# What does this DUF2493 domain want from an antibody? A swap-by-swap walkthrough

The target is a DUF2493 domain-containing protein known from marine sediment metagenome sequence; the chain used here may be only one domain of it.

Target sequence: MKVIVCGDRHWIGWAAIKRELERLPSDTVIIHGAAKGADTIAGVLGVRMGLEVRVYPAEWEQFGRAAGAIRNKWMLDARPNLVLAFHNDIRRSRGTANMIGIARKKGVEVKLFED

The site in question centers on the helical stretch Asp39 to Met49, with strand residues His32, Val53 and Val55 and the loop Gly50 to Glu52 close by. It mixes greasy valines with a few charges, notably Arg48 and Glu52.

The binder is an antibody Fv, a VH paired with a VL. Residues are numbered sequentially along each chain.

Starting binder, VH and VL: VH: QVQLVQSGAEVKKPGSSVKVSCKASGYSIKGYAMHWVRQAPGQGLEWIGYILPVYSVTEYNQKFKDKATITADESTNTAYMELSSLRSEDTAVYYCARMDPNFDYWGQGTLVTVSS VL: DIQMTQSPSTLSASVGDRVTITCSASSSVKNLHWYQQKPGKAPKLLIYTNDKRYSGVPARFSGSGSGTEFTLTISSLQPDDFATYYCHQTYNLPPTFGQGTKVEVK

This is the structural model for those sequences.
Amino acid sequence: MKVIVCGDRHWIGWAAIKRELERLPSDTVIIHGAAKGADTIAGVLGVRMGLEVRVYPAEWEQFGRAAGAIRNKWMLDARPNLVLAFHNDIRRSRGTANMIGIARKKGVEVKLFED
Amino acid sequence: QVQLVQSGAEVKKPGSSVKVSCKASGYSIKGYAMHWVRQAPGQGLEWIGYILPVYSVTEYNQKFKDKATITADESTNTAYMELSSLRSEDTAVYYCARMDPNFDYWGQGTLVTVSS
Amino acid sequence: DIQMTQSPSTLSASVGDRVTITCSASSSVKNLHWYQQKPGKAPKLLIYTNDKRYSGVPARFSGSGSGTEFTLTISSLQPDDFATYYCHQTYNLPPTFGQGTKVEVK
């Protein structure tokens, strides 16, 4: 099972992310975009849980303002089964809103979590 | 194809420090945890810590928190572990490893001998 | 820290024997792995996440167990299988290893 984790760059809710990751199959692959907050927490927890973690950093120097959206497309090209988004107000996050939007257009399930 | 190559054996005096290198080929270290594990002569395996270069995150076994410093250089695709204030009980083989369920790769080990 | 205790510490066996090694955790763990190590060499992963064989590992190796009790079984011991075996948990920090089980020629 391949799962994208995204969300707020200021997310500090480790327990919420840990709880959702613990519900996933033991052969789950965690995919994230190397952002601060939710992405970082998921990556650290994935390593602690012995899960494979795949990281898609945005190429800001090469693509400028589009780097985040391009990176989100690359993550979607990995054909994930699920997106877990951790954000209290996605209207204030272009990156998380973009990830959710393109995932839904491709028919990928999205679960949004708030504190 | 994936290979982890460590620096050579070291003989050190008590109180000194040593820096062990682990050069990866066949993948980029940026996105994956690099673990360090030690094995004293005739003894079992002991986890020291890891680095996740993409997050600039390290985690340490509390036993080694003041002993080991783990770093990485993404431009050379190399991880490092420095051991400080060496004592005779630090004599061991030190391994770097990528301990991923689908990609378990270990370096060849570096013997660090601490003797007066 | 979660203490991992292996039994037996040393096991004498002949080629063709069924070998069973147990690993007990001081508290419940979710991710238990088994490694094989030969003298002078790095460990090699055999079983990950309780019961899954790593790529290239022969079918004679199997893992079972959950919670606090785990077993590595070699159904018919081969000459290449004389080695030391370690269990390893990664669910709780710090990750810990068992003390090892040496399987040697009878």

Everything below, structures and outcomes alike, comes from computed models judged at the binding interface, not from measurements. The starting Fv has no pose the model is sure of, so its contacts can't be read at first. Each trial is compared with the template, meaning the best design so far.

## Trial 1: VH K30Q and VH A33I

Both swaps sit in CDR-H1. K30Q trades a positive charge for a neutral amide, and A33I puts a bulkier greasy side chain where a small one was. What Lys30 and Ala33 touch in the template is unresolved.

With K30Q and A33I, the association of this binder with the target seems to deteriorate in the predictions, so the template stays. The new pose is no clearer, and contacts can't explain the drop.

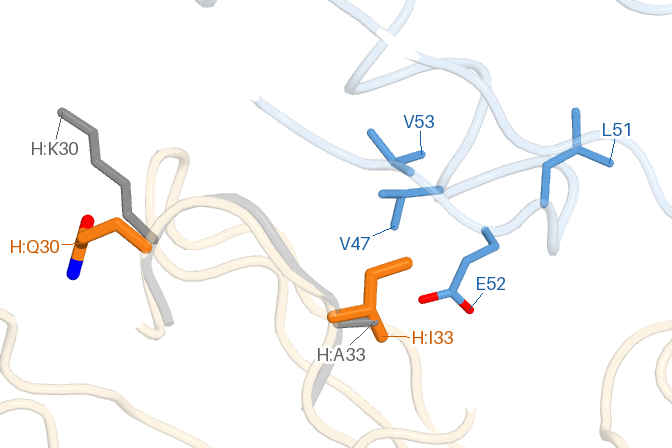
Close-up of VH A33I and K30Q with target residues Val47, Leu51, Glu52 and Val53; the old side chains are gray, the new ones orange and the target's residues blue, with the old binder laid onto the new pose. Dashes in these pictures mark polar contacts in a single prediction; the text goes by what most predictions agree on, which may be fewer bonds.

## Trial 2: VH Y55F and VL N92K

Y55F, in CDR-H2, removes a hydroxyl but keeps the aromatic ring. N92K, in CDR-L3, replaces a neutral amide with a positive charge. Neither old residue has a dependable contact to report.

Were the binder to take on Y55F and N92K, the expected result would be a loss of binding. The template is kept. Phe55 and Lys92 have no trustworthy placement either, so the two effects can't be separated.

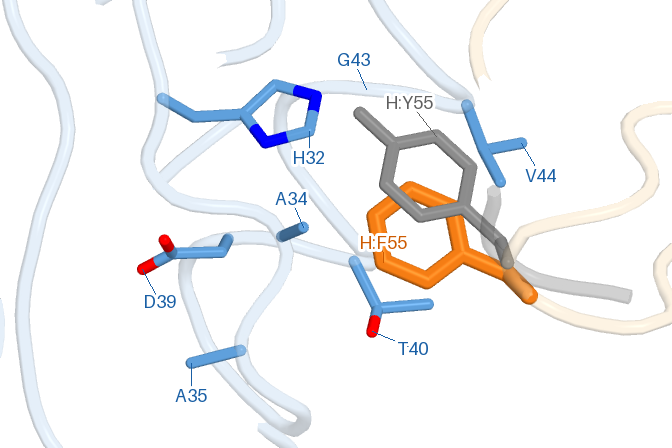
Close-up of VH Y55F with target residues His32, Ala34, Ala35, Asp39, Thr40, Gly43 and Val44.

## Trial 3: VH Y55W and VL L93K

The same CDR-H2 position now gets a larger aromatic, while L93K in CDR-L3 turns a greasy side chain into a charged one. The template's contacts at Tyr55 and Leu93 remain undefined.

The binder bearing Y55W and L93K underperforms the template in the predictions, and is dropped. The model doesn't settle on a position for either new side chain, so the cause stays open.

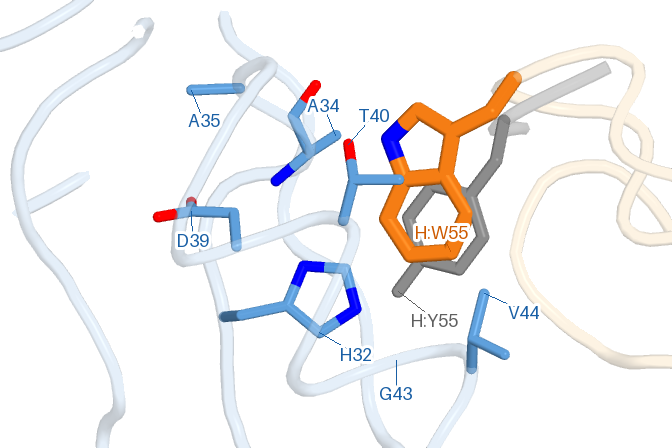
Close-up of VH Y55W with target residues His32, Ala34, Ala35, Asp39, Thr40, Gly43 and Val44.

## Trial 4: VH A33I and VH F103M

A33I returns with a different partner. F103M, in CDR-H3, gives up an aromatic ring for a flexible, still greasy chain. Ala33 and Phe103 have no reliable contacts in the template.

Binding-wise, the A33I and F103M variant is predicted to be impaired, and the template stands. Again no firm contacts appear. A33I has now been in two losing pairs, which raises suspicion without isolating it.

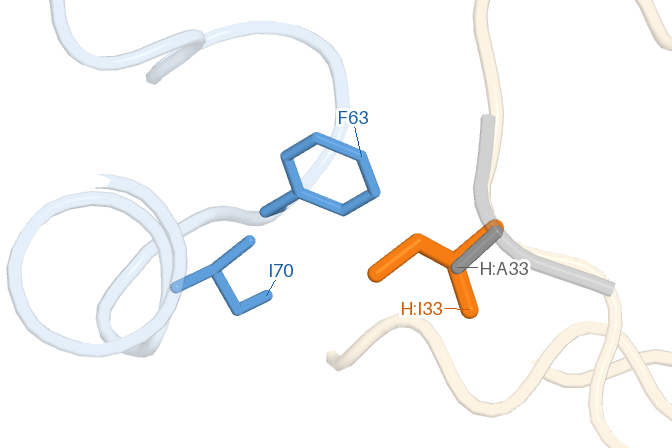
Close-up of VH A33I with target residues Phe63 and Ile70, the old binder laid onto the new pose.

## Trial 5: VH P101S and VH N102G

Both swaps fall in CDR-H3, replacing rigid Pro101 with Ser and Asn102 with Gly, which has no side chain. What the old pair does at the interface is still unclear.

Relative to the template, P101S and N102G are predicted to make the interaction with the target weaker, so neither is carried forward. No secure contacts emerge. One possible reason is that a looser loop pays more to settle into a binding shape.

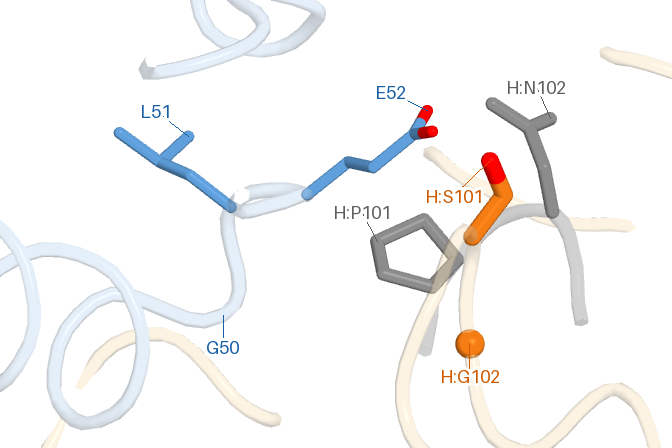
Close-up of VH P101S and N102G with target residues Gly50, Leu51 and Glu52.

## Trial 6: VL N31Q

This single swap in CDR-L1 keeps the amide and lengthens the side chain by one carbon. Asn31 has no well-defined contact beforehand.

With N31Q, the association of this binder with the target seems to improve in the predictions, and the swap joins the template. The Gln31 side chain now hydrogen-bonds to the backbone of Ser26. The extra reach probably helps. The pose also becomes clear enough to read contacts from here on.

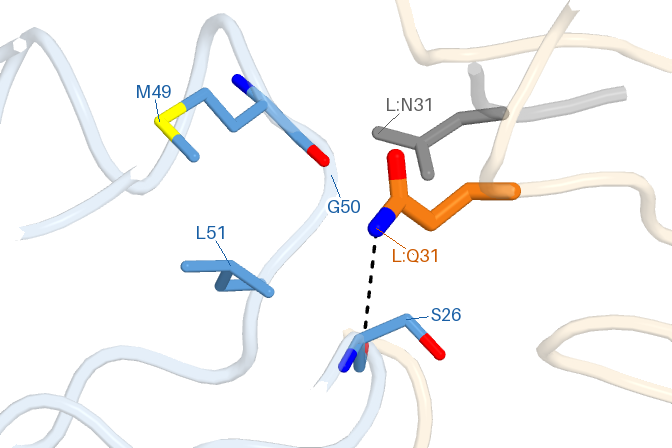
Close-up of VL N31Q with target residues Ser26, Met49, Gly50 and Leu51.

## Trial 7: VH G31N and VH N102A

In the template, Gly31 of CDR-H1 only grazes Val55 of the target, while Asn102 of CDR-H3 hydrogen-bonds to Glu52 and packs against it. G31N adds a polar side chain; N102A removes one.

Were the binder to take on G31N and N102A, the predicted result would be a large loss of binding. The template is unchanged. The interface can no longer be placed with confidence. Ala can't replace the side-chain hydrogen bonding that Asn offers, which may contribute, though G31N is not cleared.

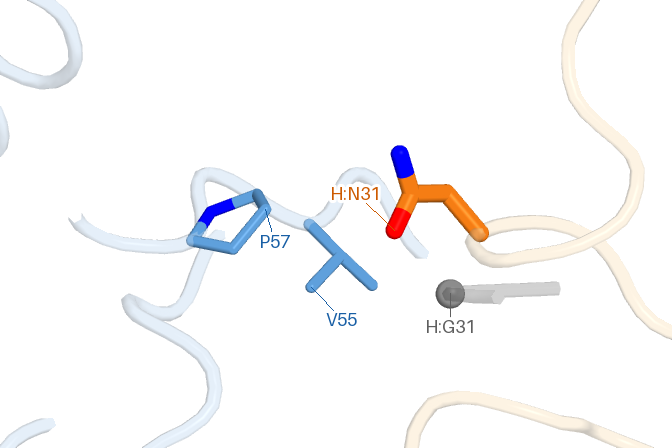
Close-up of VH G31N with target residues Val55 and Pro57.

## Trial 8: VH Y55E and VH V57G

Both positions are in CDR-H2. Tyr55 hydrogen-bonds to His32 and packs against His32 and Thr40, while Val57 packs against Val44. The swaps bring in an acid and a bare Gly.

The binder bearing Y55E and V57G falls far short of the template in the predictions, and is set aside. Neither new residue has a reliable contact. The likely cost is lost packing: Glu has no ring, and Gly has no side chain to lay against Val44.

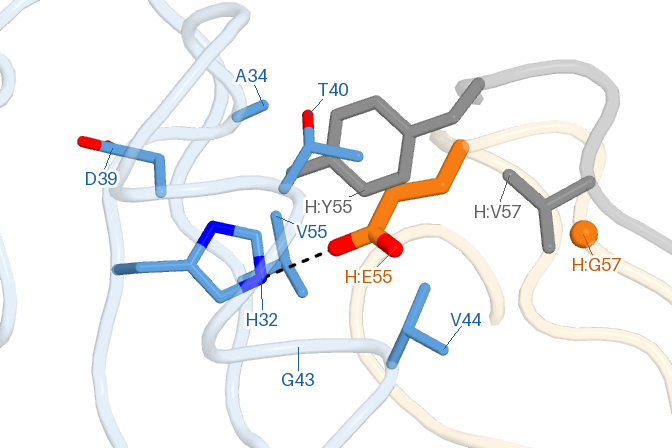
Close-up of VH Y55E and V57G with target residues His32, Ala34, Asp39, Thr40, Gly43, Val44 and Val55.

## Trial 9: VH Y55R

Here position 55 changes alone, from the Tyr that meets His32 and Thr40 to a long, positively charged Arg.

Binding-wise, the Y55R variant is predicted to be about unchanged, so the template stays. The Arg55 side chain hydrogen-bonds to the backbone of Ala34 and packs against Ala34 and Lys36. Elsewhere, VH Leu52 and Val57 lose their packing on Val44, and VL Lys52 loses a salt bridge with Asp27. The new hydrogen bond may be offset by Arg55 sitting near the like charge of Lys36.

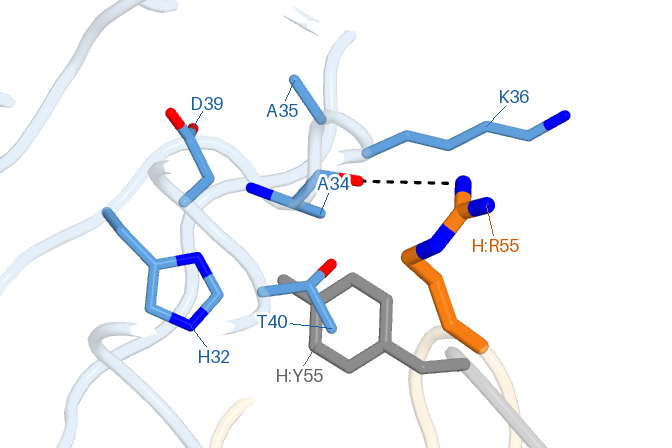
Close-up of VH Y55R with target residues His32, Ala34, Ala35, Lys36, Asp39 and Thr40.

## Trial 10: VH Y55V and VH E59Y

Tyr55 has the His32 and Thr40 contacts already described. Glu59, also in CDR-H2, packs against Arg48 and forms a salt bridge with it. The swaps remove a ring at 55 and a negative charge at 59.

Relative to the template, Y55V and E59Y are predicted to make the interaction with the target much weaker, and the template is kept. The pose is lost. Tyr59 can't form the salt bridge to Arg48, a plausible part of the damage.

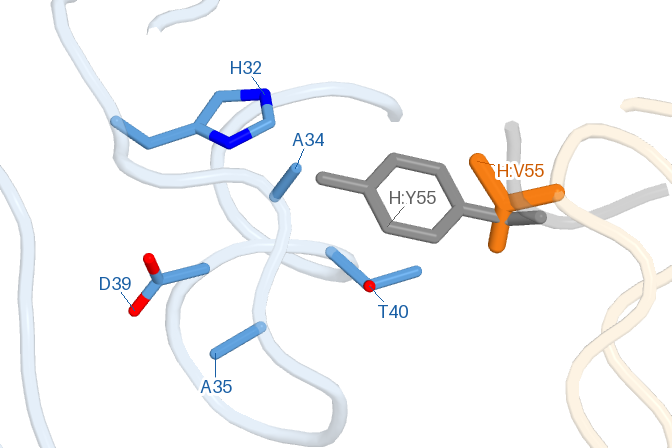
Close-up of VH Y55V with target residues His32, Ala34, Ala35, Asp39 and Thr40.

## Trial 11: VH L52W and VH Y55H

Leu52 of CDR-H2 packs against Val44, near where Tyr55 meets His32 and Thr40. L52W adds considerable bulk, and Y55H swaps in a smaller, more polar ring.

With L52W and Y55H, the association of this binder with the target seems to deteriorate badly in the predictions. Neither swap is kept. No dependable contacts remain. Trp may be too large for the space Leu52 fills, but Y55H could equally be at fault.

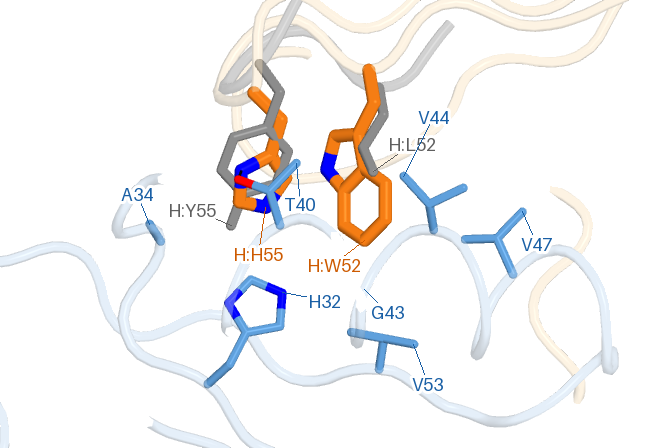
Close-up of VH Y55H and L52W with target residues His32, Ala34, Thr40, Gly43, Val44, Val47 and Val53.

## Trial 12: VH Y55F and VH D100T

Y55F is back, now on a template with a readable pose and with a new partner. Tyr55 still contacts His32 and Thr40. Asp100, in CDR-H3, just grazes Leu51.

Were the binder to take on Y55F and D100T, the predicted result would be a large improvement in binding. Both swaps enter the template. Phe55 packs against His32, Ala34 and Thr40, and Thr100 hydrogen-bonds to Glu52 and packs against it. Removing an acid close to the target's Glu52 probably helps, though the share owed to each swap is unknown.

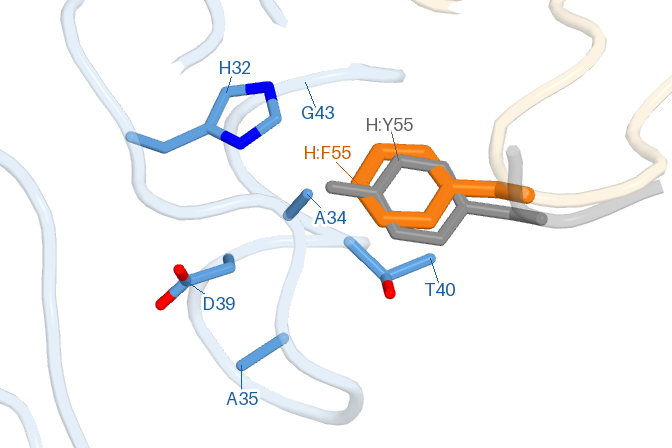
Close-up of VH Y55F with target residues His32, Ala34, Ala35, Asp39, Thr40 and Gly43.

## Trial 13: VH M99Q

Met99, in CDR-H3, has no lasting contact with the target. The swap gives it a polar amide.

The binder bearing M99Q performs about like the template in the predictions, so the template stays. The Gln99 side chain hydrogen-bonds to the backbone of Val47 and packs there, and Leu52 also reaches Val47. In exchange, Thr100 and Asn102 lose their hydrogen bonds to Glu52, and Thr100 its packing. Those gains and losses may roughly cancel.

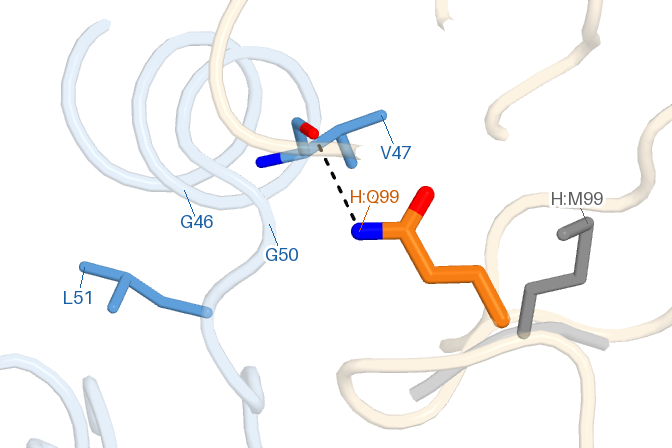
Close-up of VH M99Q with target residues Gly46, Val47, Gly50 and Leu51.

## Trial 14: VH M99Q and VH P101N

M99Q is repeated with a neighbor. Met99 is still idle in the template, while Pro101 packs against Glu52.

Binding-wise, the M99Q and P101N variant is predicted to be improved, and both swaps are carried forward. Gln99 makes the same Val47 contacts as before, Leu52 packs against Val44 and Val47, and Asn101 only skims Gly50, Leu51 and Glu52. Hydrogen bonds to Glu52 are again lost, but Thr100 keeps its packing there. Since M99Q alone is about even, P101N seems to matter in this pairing; its own faint contacts don't show why.

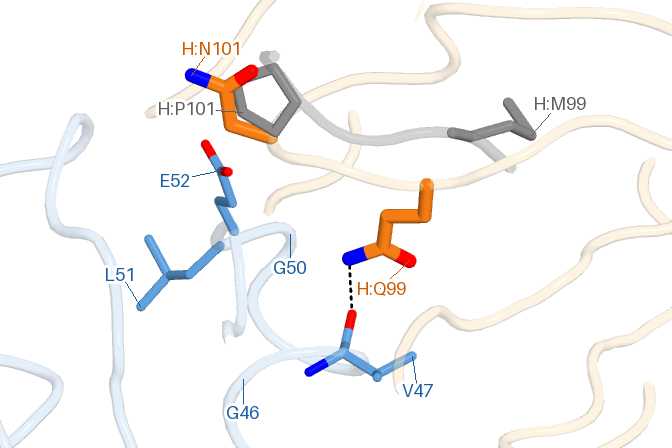
Close-up of VH P101N and M99Q with target residues Gly46, Val47, Gly50, Leu51 and Glu52.

## Trial 15: VH L52Y and VH T100K

Leu52 packs against Val44 and Val47, and Thr100 against Glu52. The swaps bring a polar aromatic and a positive charge.

Relative to the template, L52Y and T100K are predicted to make the interaction with the target neither clearly stronger nor weaker, so the template stays. Tyr52 hydrogen-bonds to His32 and packs against Gly43, Val47 and Val55, while Lys100 still packs against Glu52. The new polar contact may make up for Leu52's lost packing on Val44.

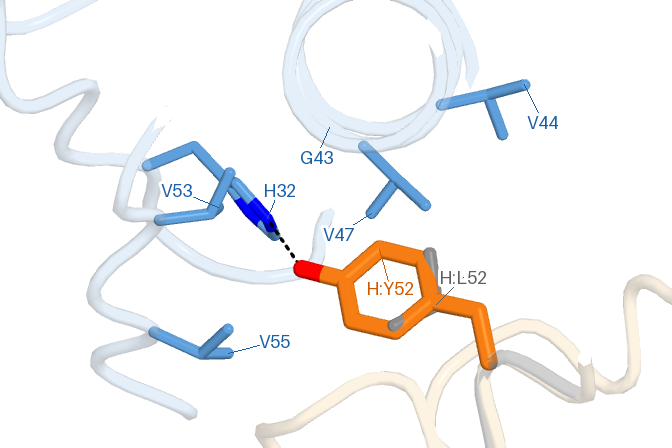
Close-up of VH L52Y with target residues His32, Gly43, Val44, Val47, Val53 and Val55.

## The best design

The overall best is the design from trial 14, carrying VL N31Q and VH Y55F, D100T, M99Q and P101N. It is predicted to be far better than the start, with a confident modelled pose.

Final binder, VH and VL: VH: QVQLVQSGAEVKKPGSSVKVSCKASGYSIKGYAMHWVRQAPGQGLEWIGYILPVFSVTEYNQKFKDKATITADESTNTAYMELSSLRSEDTAVYYCARQTNNFDYWGQGTLVTVSS VL: DIQMTQSPSTLSASVGDRVTITCSASSSVKQLHWYQQKPGKAPKLLIYTNDKRYSGVPARFSGSGSGTEFTLTISSLQPDDFATYYCHQTYNLPPTFGQGTKVEVK

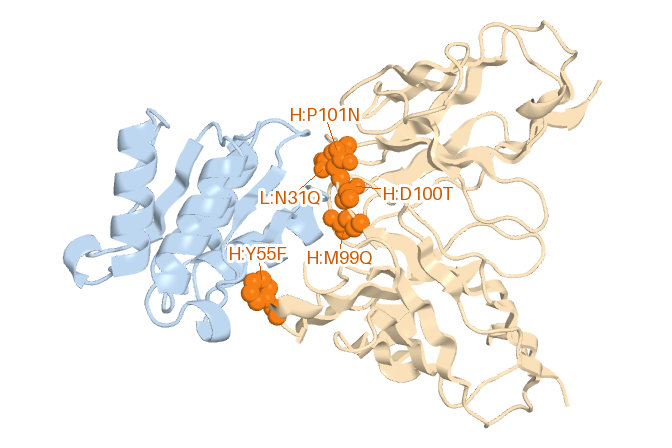
The whole final complex, with the target pale blue, the binder pale orange, and the side chains that differ from the start shown as orange spheres.

## What this target wants from a binder

The predictions favor a greasy, well-fitted CDR-H2 over the valines. VH Leu52 covers Val44 and Val47, Val57 covers Val44, and Ala33 and Tyr50 pack on Val47. Tyr52 looks tolerable alongside T100K; Trp52 and Gly57 appear only in heavily losing pairs. Ile33 loses in both its pairs, so a small residue there is the safer choice.

Position 55 of VH favors a flat aromatic against His32, Ala34 and Thr40. Phe does well with D100T, but not with N92K on the unsettled starting pose. Arg alone holds even. Glu, Val, His and Trp all lose, each with a partner that shares the doubt.

Charge should be matched. VH Glu59 pairs with Arg48, and E59Y gives that up in a losing pair. Near Glu52, a neutral Thr100 seems preferable to an acid. VL Leu93 packs on Arg48, so a Lys there is a doubtful choice.

Finally, exposed backbone rewards amides of the right length: VH Gln99 at Val47, and VL Gln31 at Met49 and Gly50. VL Thr90 adds a backbone-to-backbone hydrogen bond with Gly50. In CDR-H3, Asn102 is best left alone, since both pairs that remove its side chain lose.